# A nanobody against an L,D-transpeptidase domain

The binder covers a surface made mostly of loops on an L,D-TPase catalytic domain-containing protein from Betaproteobacteria. One part of it mixes aspartates with exposed leucines and backbone groups. The other is a hydrophobic patch where loop, strand and helix residues meet.

Target sequence: MQPAPLGVTRQLLVVVAPSWGSPAGQLQRYERAGKEASWHACSAMVAVSLGRAGLAWGRGLHPLVGSGGPEKREGDGCAPAGIFAITSLFGYAPADSTFARSAKLPYQSATLDLKAIDDPASVHYNRIVDVSAVASPDWVSCEDMLRDDGRYAVGAVVGHNAEPPAAGAGSCIFLHVWERAGVPTAGCTAMALADMTAIAGWLDASAMPLLVQLPKAEYESLCAVWDLPACAA

Starting nanobody sequence: QGQLVESGGGLVQPGGSLRLSCADAGSLFSTSIMAWYRQAPGKERELVARINSKGSTKYADFVKGRFTISRDNAKSTLYLQMNSLKPEDTAMYYCARMEIVLFFIIKYWGQGTRVTVSA

This is the structural model for those sequences.
Amino acid sequence: MQPAPLGVTRQLLVVVAPSWGSPAGQLQRYERAGKEASWHACSAMVAVSLGRAGLAWGRGLHPLVGSGGPEKREGDGCAPAGIFAITSLFGYAPADSTFARSAKLPYQSATLDLKAIDDPASVHYNRIVDVSAVASPDWVSCEDMLRDDGRYAVGAVVGHNAEPPAAGAGSCIFLHVWERAGVPTAGCTAMALADMTAIAGWLDASAMPLLVQLPKAEYESLCAVWDLPACAA
Amino acid sequence: QGQLVESGGGLVQPGGSLRLSCADAGSLFSTSIMAWYRQAPGKERELVARINSKGSTKYADFVKGRFTISRDNAKSTLYLQMNSLKPEDTAMYYCARMEIVLFFIIKYWGQGTRVTVSA
């Protein structure tokens, strides 16, 4: 008997890819009034880019899945498959902007000091930190949240490998803006600026938002068991 | 407004050094993020280094400790000290002032200074 991995969430981002190796998928938003209510779609489907090597099972809220499909590792070029919390937002909008003030998840405005730590030897591994607030930085690698391009203009943190992080299992996984349509990521899920902005404004901590990201075959086989929306007839 | 004017480029042998300067005539220098970019023939313009108004820096991976970005806010001047130059560093080097407008990074460019590294 498997647990009910969606729990009481009222907001769900659903990403489905054609196969494990697909660098592209479709995203749709769902809402429900509570655990006993049916899911209803609250957006059209939108295109997303996934990892250049597709999907691999992440470390999230989903129960252990038996054999089948690759497991995610640092640097594998895969986006994580499974169920993940969406815990916070980031972006280039200033902390005092209307966008930041209206956010319904915690928001961090990107400065040159805001880094995502991908060094597995660091006590800050798989966290976004403000370097100016860290007394003893212990990492030798990190990502800048203020990039040279628009890819992190607005984004959300995906709870892959978060609690507790396992070294080498992958880190710093986000929803964010793509370089352009059709360009795969190194492991994040990326989309058009307008789509990511709409998602960021919609995400609400009180609804306990989750991401479900799966290949189509796995989505179909798990749909009833995990109580996912829009199961095939 | 303000015009960014680069200088200090030239021809240098491999292993040599150059110091690039960028004068900003406008009033926004001291509060702006400033950067150096480069563009080799047939390639896209790429970030070399950037520095915020507080002095925090970021370097591209290919720099590997060879270049140092700095700024003098009193003189409204950005610098790039380039040491251990390689033929691969041959490019037009551009000064940029970066402005963030809500979701967008807007870059204001100088005209560039040429750096040629050849035997």

All structures and binding outcomes here come from computation, with nothing measured. Numbering runs sequentially along each chain and follows no antibody scheme. Each mutant is compared with the reference, meaning the best design up to that point.

## CDR2 beside target Leu112

Asn52Ser shortens a binder CDR2 residue that rests against target Leu112. The mutant ranks better and becomes the reference. Ser52 still touches Leu112, while binder Ile105 loses its contact with target Asp148 and binder Lys107 loses its hydrogen bond to that residue's backbone. A smaller side chain may sit more easily against the leucine, but the contacts alone do not explain the gain.

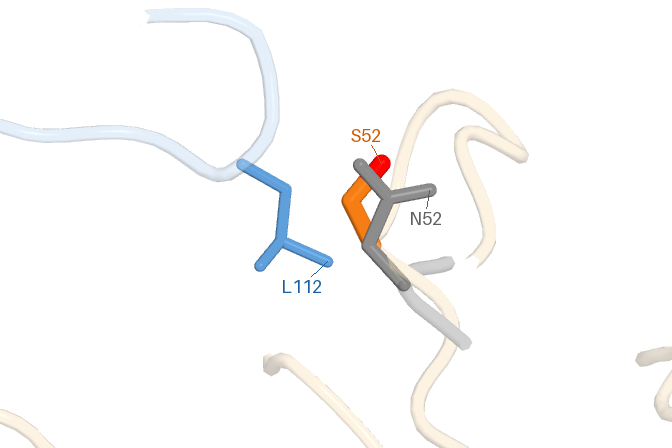
Asn52Ser beside target Leu112, with the old side chain in gray, the new one in orange and the target in blue. Throughout, dashed lines are the polar contacts of just the one model drawn; the text follows the consensus of the predictions, so the two can differ.

## The CDR3 backbone at target Ala93

Leu102Trp puts a large indole on a CDR3 residue whose main chain hydrogen-bonds to that of target Ala93. By the model, this mutant is far less likely to bind, and Leu102 stays. No reliable pose emerges, so its contacts cannot be described. One possibility is that tryptophan is too bulky for a place where the two backbones come so close.

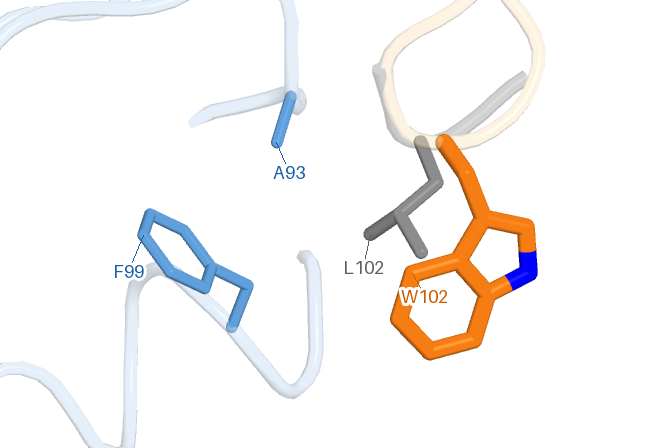
Leu102Trp with target Ala93 and Phe99.

## CDR2 between target Leu112 and Asp144

Lys58Asn replaces a CDR2 lysine that lies against target Asp144 and forms a salt bridge with it. The result ranks far better, and Asn58 joins Ser52 in the reference. The asparagine contacts target Leu112 and hydrogen-bonds to its backbone. An exposed salt bridge often contributes little, because both charges are already well solvated and a flexible lysine must be held still. A short amide reaching the backbone may be the more economical contact.

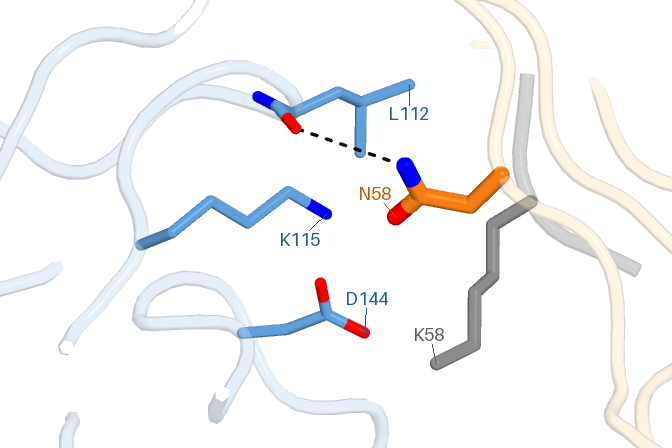
Lys58Asn with target Leu112, Lys115 and Asp144.

Asn58Tyr exchanges that amide, with its packing and hydrogen bond at target Leu112, for an aromatic ring. Binding becomes far less likely in the model, so Asn58 is kept. Tyr58 leans on target Asp144 and makes neither Leu112 contact, while binder Phe103 gains a contact with target Ala93. Both lysine and tyrosine extend to Asp144 and rank well below asparagine, which suggests that a short side chain turned toward Leu112 suits this position.

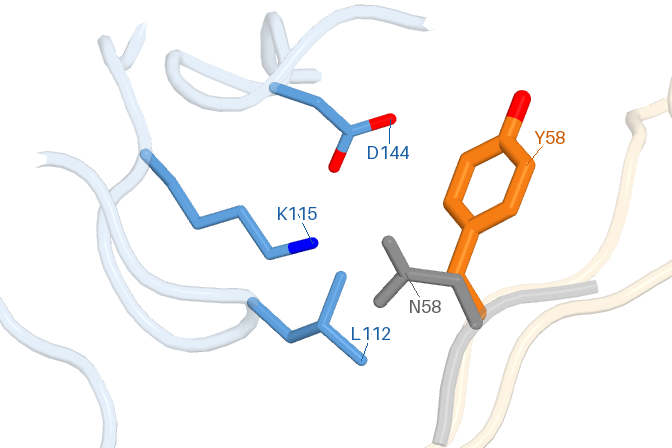
Asn58Tyr with target Leu112, Lys115 and Asp144.

## CDR3 near target Leu193 and Asp148

Phe104Tyr adds a hydroxyl to a CDR3 ring that sits against Leu193, in a target helix. The ranking is essentially unchanged, and the reference keeps Phe104. Tyrosine meets the same leucine, so the ring probably supplies the contact and the hydroxyl makes little difference.

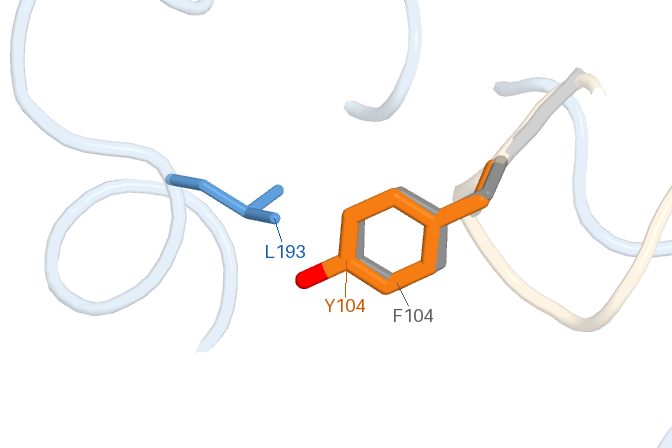
Phe104Tyr beside target Leu193.

Met98Leu changes a CDR3 residue that only grazes target Asp148. The model finds this mutant more likely to bind, and Leu98 is carried forward with Ser52 and Asn58. The leucine has no consistent contact with the target, so direct contacts do not account for the improvement. It might help support the shape of CDR3 from within the binder.

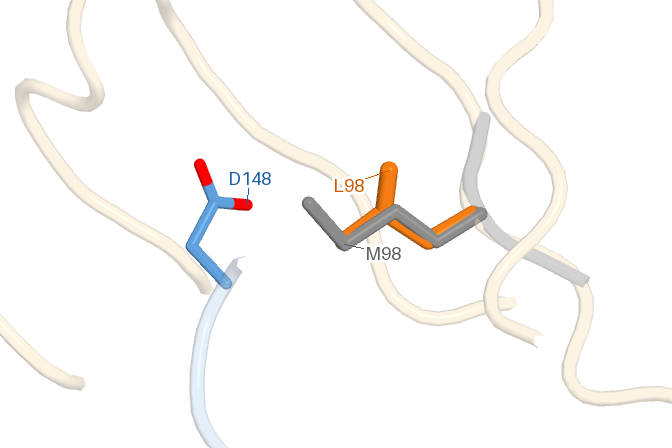
Met98Leu with target Asp148.

## CDR2 at target Asp113

Ser56Glu puts an acid in place of a CDR2 serine that hydrogen-bonds to target Asp113. It ranks worse and is set aside. Glu56 touches target Leu112 and Asp113, but the hydrogen bond is gone and its negative charge lies close to that of the aspartate. Binder Asn58 also stops packing against Leu112. Trading a hydrogen-bond donor for a repelling charge is the likely cost.

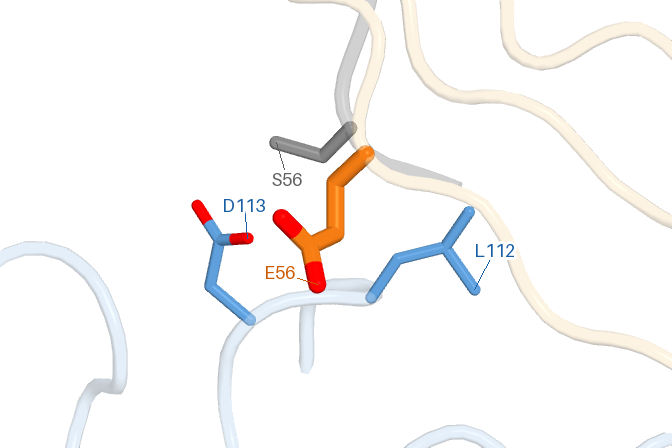
Ser56Glu with target Leu112 and Asp113.

## CDR3 across the hydrophobic patch and acidic loop

Phe103Ser removes a CDR3 ring that nestles among target Phe99, Ala153, Val154, Leu193 and Thr197. The mutant ranks far worse than the reference. Of these partners, serine reaches only Ala153, and the main-chain hydrogen bond between binder Leu102 and target Ala93 disappears. The ring appears both to fill the hydrophobic patch and to hold the neighboring backbone in place.

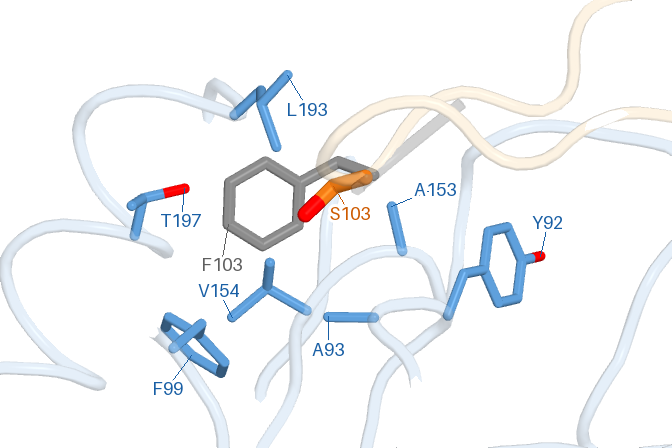
Phe103Ser among target residues including Phe99, Ala153, Val154, Leu193 and Thr197.

Lys107Asn alters a CDR3 lysine that, in the current reference, makes both a salt bridge with target Asp148 and a hydrogen bond to its backbone. Predicted binding is less likely, and the lysine stays. Asn107 has no lasting hold on the target. Binder Arg50 gains a contact with target Leu146 but loses the salt bridge it makes to Asp144 in the reference. Asparagine presumably lacks the reach and charge needed to engage Asp148.

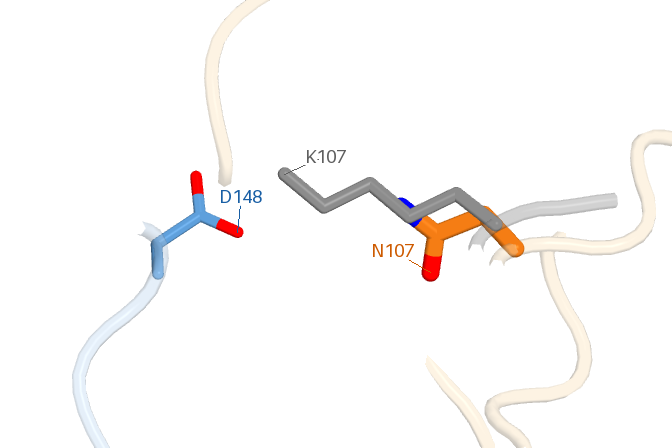
Lys107Asn with target Asp148.

Leu102Gly strips the side chain from the binder residue whose backbone pairs with target Ala93. The two designs rank about level, and Leu102 remains in the reference. Glycine preserves the main-chain hydrogen bond. Binder Phe103 gains target Ala93 and loses Leu193, and binder Arg50 loses its salt bridge to target Asp144. Taken with Leu102Trp, this suggests that position 102 works through its backbone, needing no side chain and poorly tolerating a very large one.

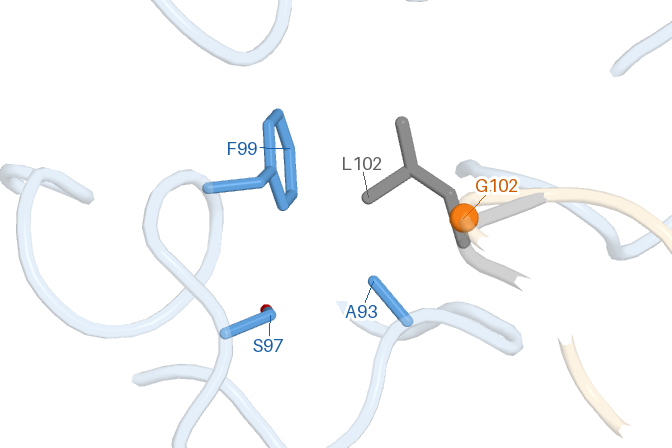
Leu102Gly with target Ala93, Ser97 and Phe99.

## CDR2 at the acidic loop

Arg50Ile replaces a CDR2 arginine that lies along target Leu112, pairs with Asp144 and hydrogen-bonds to the backbone of Leu146 and Arg147. The model rates this mutant far less likely to bind. Isoleucine retains only the Leu112 contact. Binder Asn58 trades its packing against Leu112 for a hydrogen bond to target Lys115, and at target Asp148, binder Ile105 gains a contact while Lys107 loses its salt bridge. The likely problem is that a short hydrocarbon cannot replace the guanidinium group, which offers this loop both charge and hydrogen-bond donors.

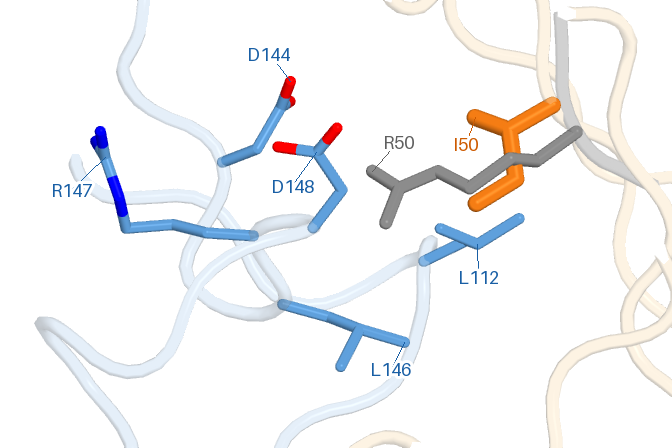
Arg50Ile with target Leu112, Asp144, Leu146, Arg147 and Asp148.

## CDR3 around target Ala153 and Tyr92

Phe103Asn sets a polar amide where the binder's ring meets target Phe99, Ala153, Val154, Leu193 and Thr197. It ranks worse, and Phe103 is retained. Like serine, asparagine touches only Ala153, and binder Leu102 again loses its bond to target Ala93. At target Leu112, binder Ile33 comes into contact and Asn58 no longer packs. The penalty is smaller than with serine, but both results point to a need for a large nonpolar group.

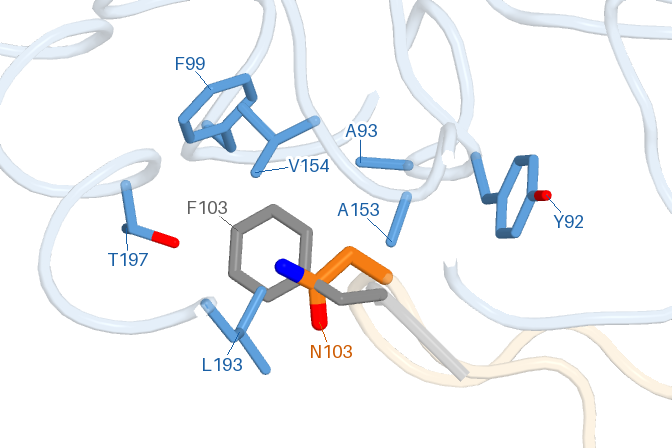
Phe103Asn among target residues including Phe99, Ala153, Val154, Leu193 and Thr197.

Ile105Pro changes a CDR3 residue that rests on target Tyr92. This mutant falls far below the reference. Proline still meets Tyr92, and binder Phe103 gains target Ala93, but other contacts give way. Binder Leu47 leaves target Asp148, Arg50 loses its bond to the backbone of target Arg147, and Leu102 loses its bond to Ala93. Proline restricts the main chain and has no amide hydrogen, so it may distort the loop and shift the binder on the target.

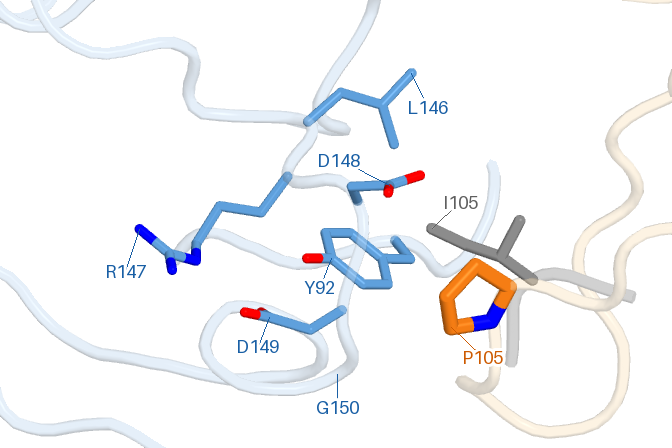
Ile105Pro with target Tyr92 and the stretch from Leu146 to Gly150.

## Packing against target Leu112 and Tyr92

Ser52Phe places an aromatic ring at the small CDR2 residue touching target Leu112. By the model, binding is far less likely, and Ser52 stays. Phenylalanine touches the same leucine, with no contact gained or lost elsewhere. Crowding is a plausible cause, although the contacts do not show it.

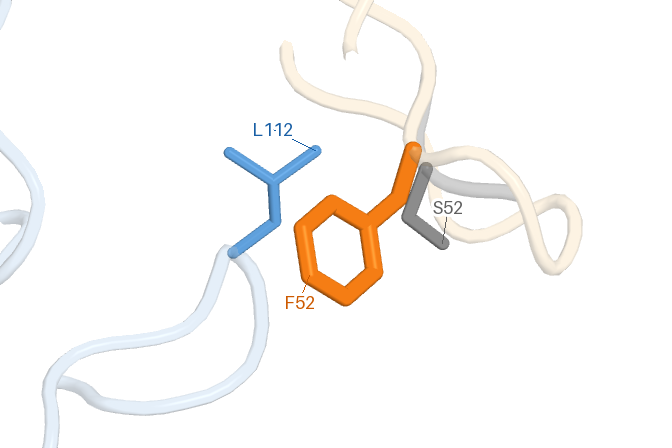
Ser52Phe beside target Leu112.

Ile105Tyr enlarges the binder side chain that lies on target Tyr92. The mutant ranks far worse, leaving Ile105 in place. Tyr105 keeps Tyr92 and also reaches target Leu146 and Asp148, while binder Phe103 loses target Ala153. Touching more of the target does not guarantee a better fit: the larger ring may crowd the acidic loop or nudge Phe103 within its patch.

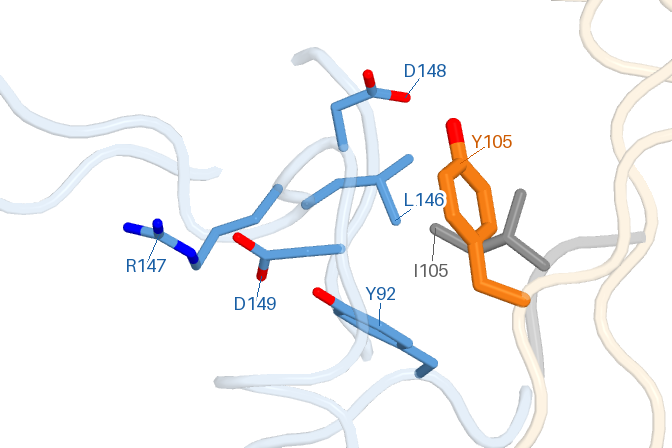
Ile105Tyr with target Tyr92, Leu146, Arg147, Asp148 and Asp149.

## The CDR2 face over target Leu112 and the acidic loop

Arg50Phe substitutes a ring for the binder arginine that contacts target Leu112, Asp144 and the backbone of Leu146 and Arg147. The model makes this mutant less likely to bind. Phe50 lies against Leu112, Arg147 and Asp148 without any of the arginine's polar bonds. Binder Asn58 gains a hydrogen bond to target Lys115. Target Asp148 gains a contact from binder Ile105 but loses the Tyr37 hydrogen bond and the Lys107 salt bridge. Broader packing may explain why phenylalanine costs less than isoleucine, yet neither matches arginine.

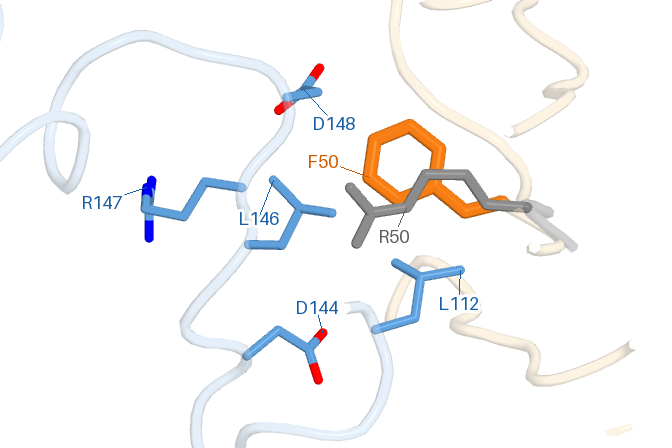
Arg50Phe with target Leu112, Asp144, Leu146, Arg147 and Asp148.

Ser52Thr adds a methyl group to the binder serine next to target Leu112. It ranks worse and is not kept. Threonine maintains the Leu112 contact, so the contacts offer no explanation. Since asparagine, phenylalanine and threonine all rank below serine, the simplest inference is that space here is tight.

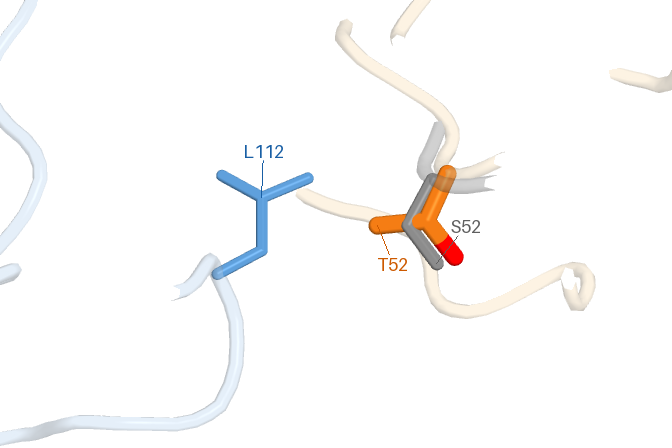
Ser52Thr beside target Leu112.

## The whole interface

The best design overall is Asn52Ser + Lys58Asn + Met98Leu. It ranks far better than the start, with the largest step coming from Lys58Asn, and its interface is predicted with confidence.

Final nanobody sequence: QGQLVESGGGLVQPGGSLRLSCADAGSLFSTSIMAWYRQAPGKERELVARISSKGSTNYADFVKGRFTISRDNAKSTLYLQMNSLKPEDTAMYYCARLEIVLFFIIKYWGQGTRVTVSA

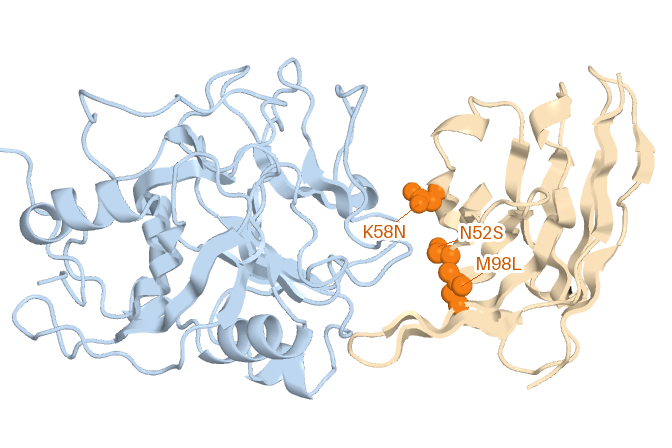
The final complex, with the target in pale blue, the binder in pale orange and the side chains of Asn52Ser + Lys58Asn + Met98Leu as orange spheres.

On the hydrophobic side, the predictions favor a large nonpolar ring at binder position 103, set among target Phe99, Ala153, Val154, Leu193 and Thr197, and isoleucine at 105 against target Tyr92. Binder position 102 supplies a backbone hydrogen bond and accepts leucine or glycine, while 104 accepts phenylalanine or tyrosine. Leucine is preferred to methionine at 98, apparently for indirect reasons.

At the acidic loop, they favor long, positive binder side chains: Arg50 for target Asp144 and the nearby backbone, and Lys107 for target Asp148. Framework residues Tyr37 and Leu47 also contact Asp148, though neither is varied here. Around target Leu112 and Asp113, the preference is for small, neutral, polar binder residues: Ser52, Ser56 and Asn58. In the final model Asn58 still packs against Leu112 but lacks its earlier backbone hydrogen bond, so that bond may not be the source of its advantage.

The predictions disfavor anything tested that is larger than serine at binder position 52, an acid at 56, lysine or tyrosine at 58, tryptophan at 102, small polar residues at 103, proline or tyrosine at 105, and loss of the positive side chain at 50 or 107.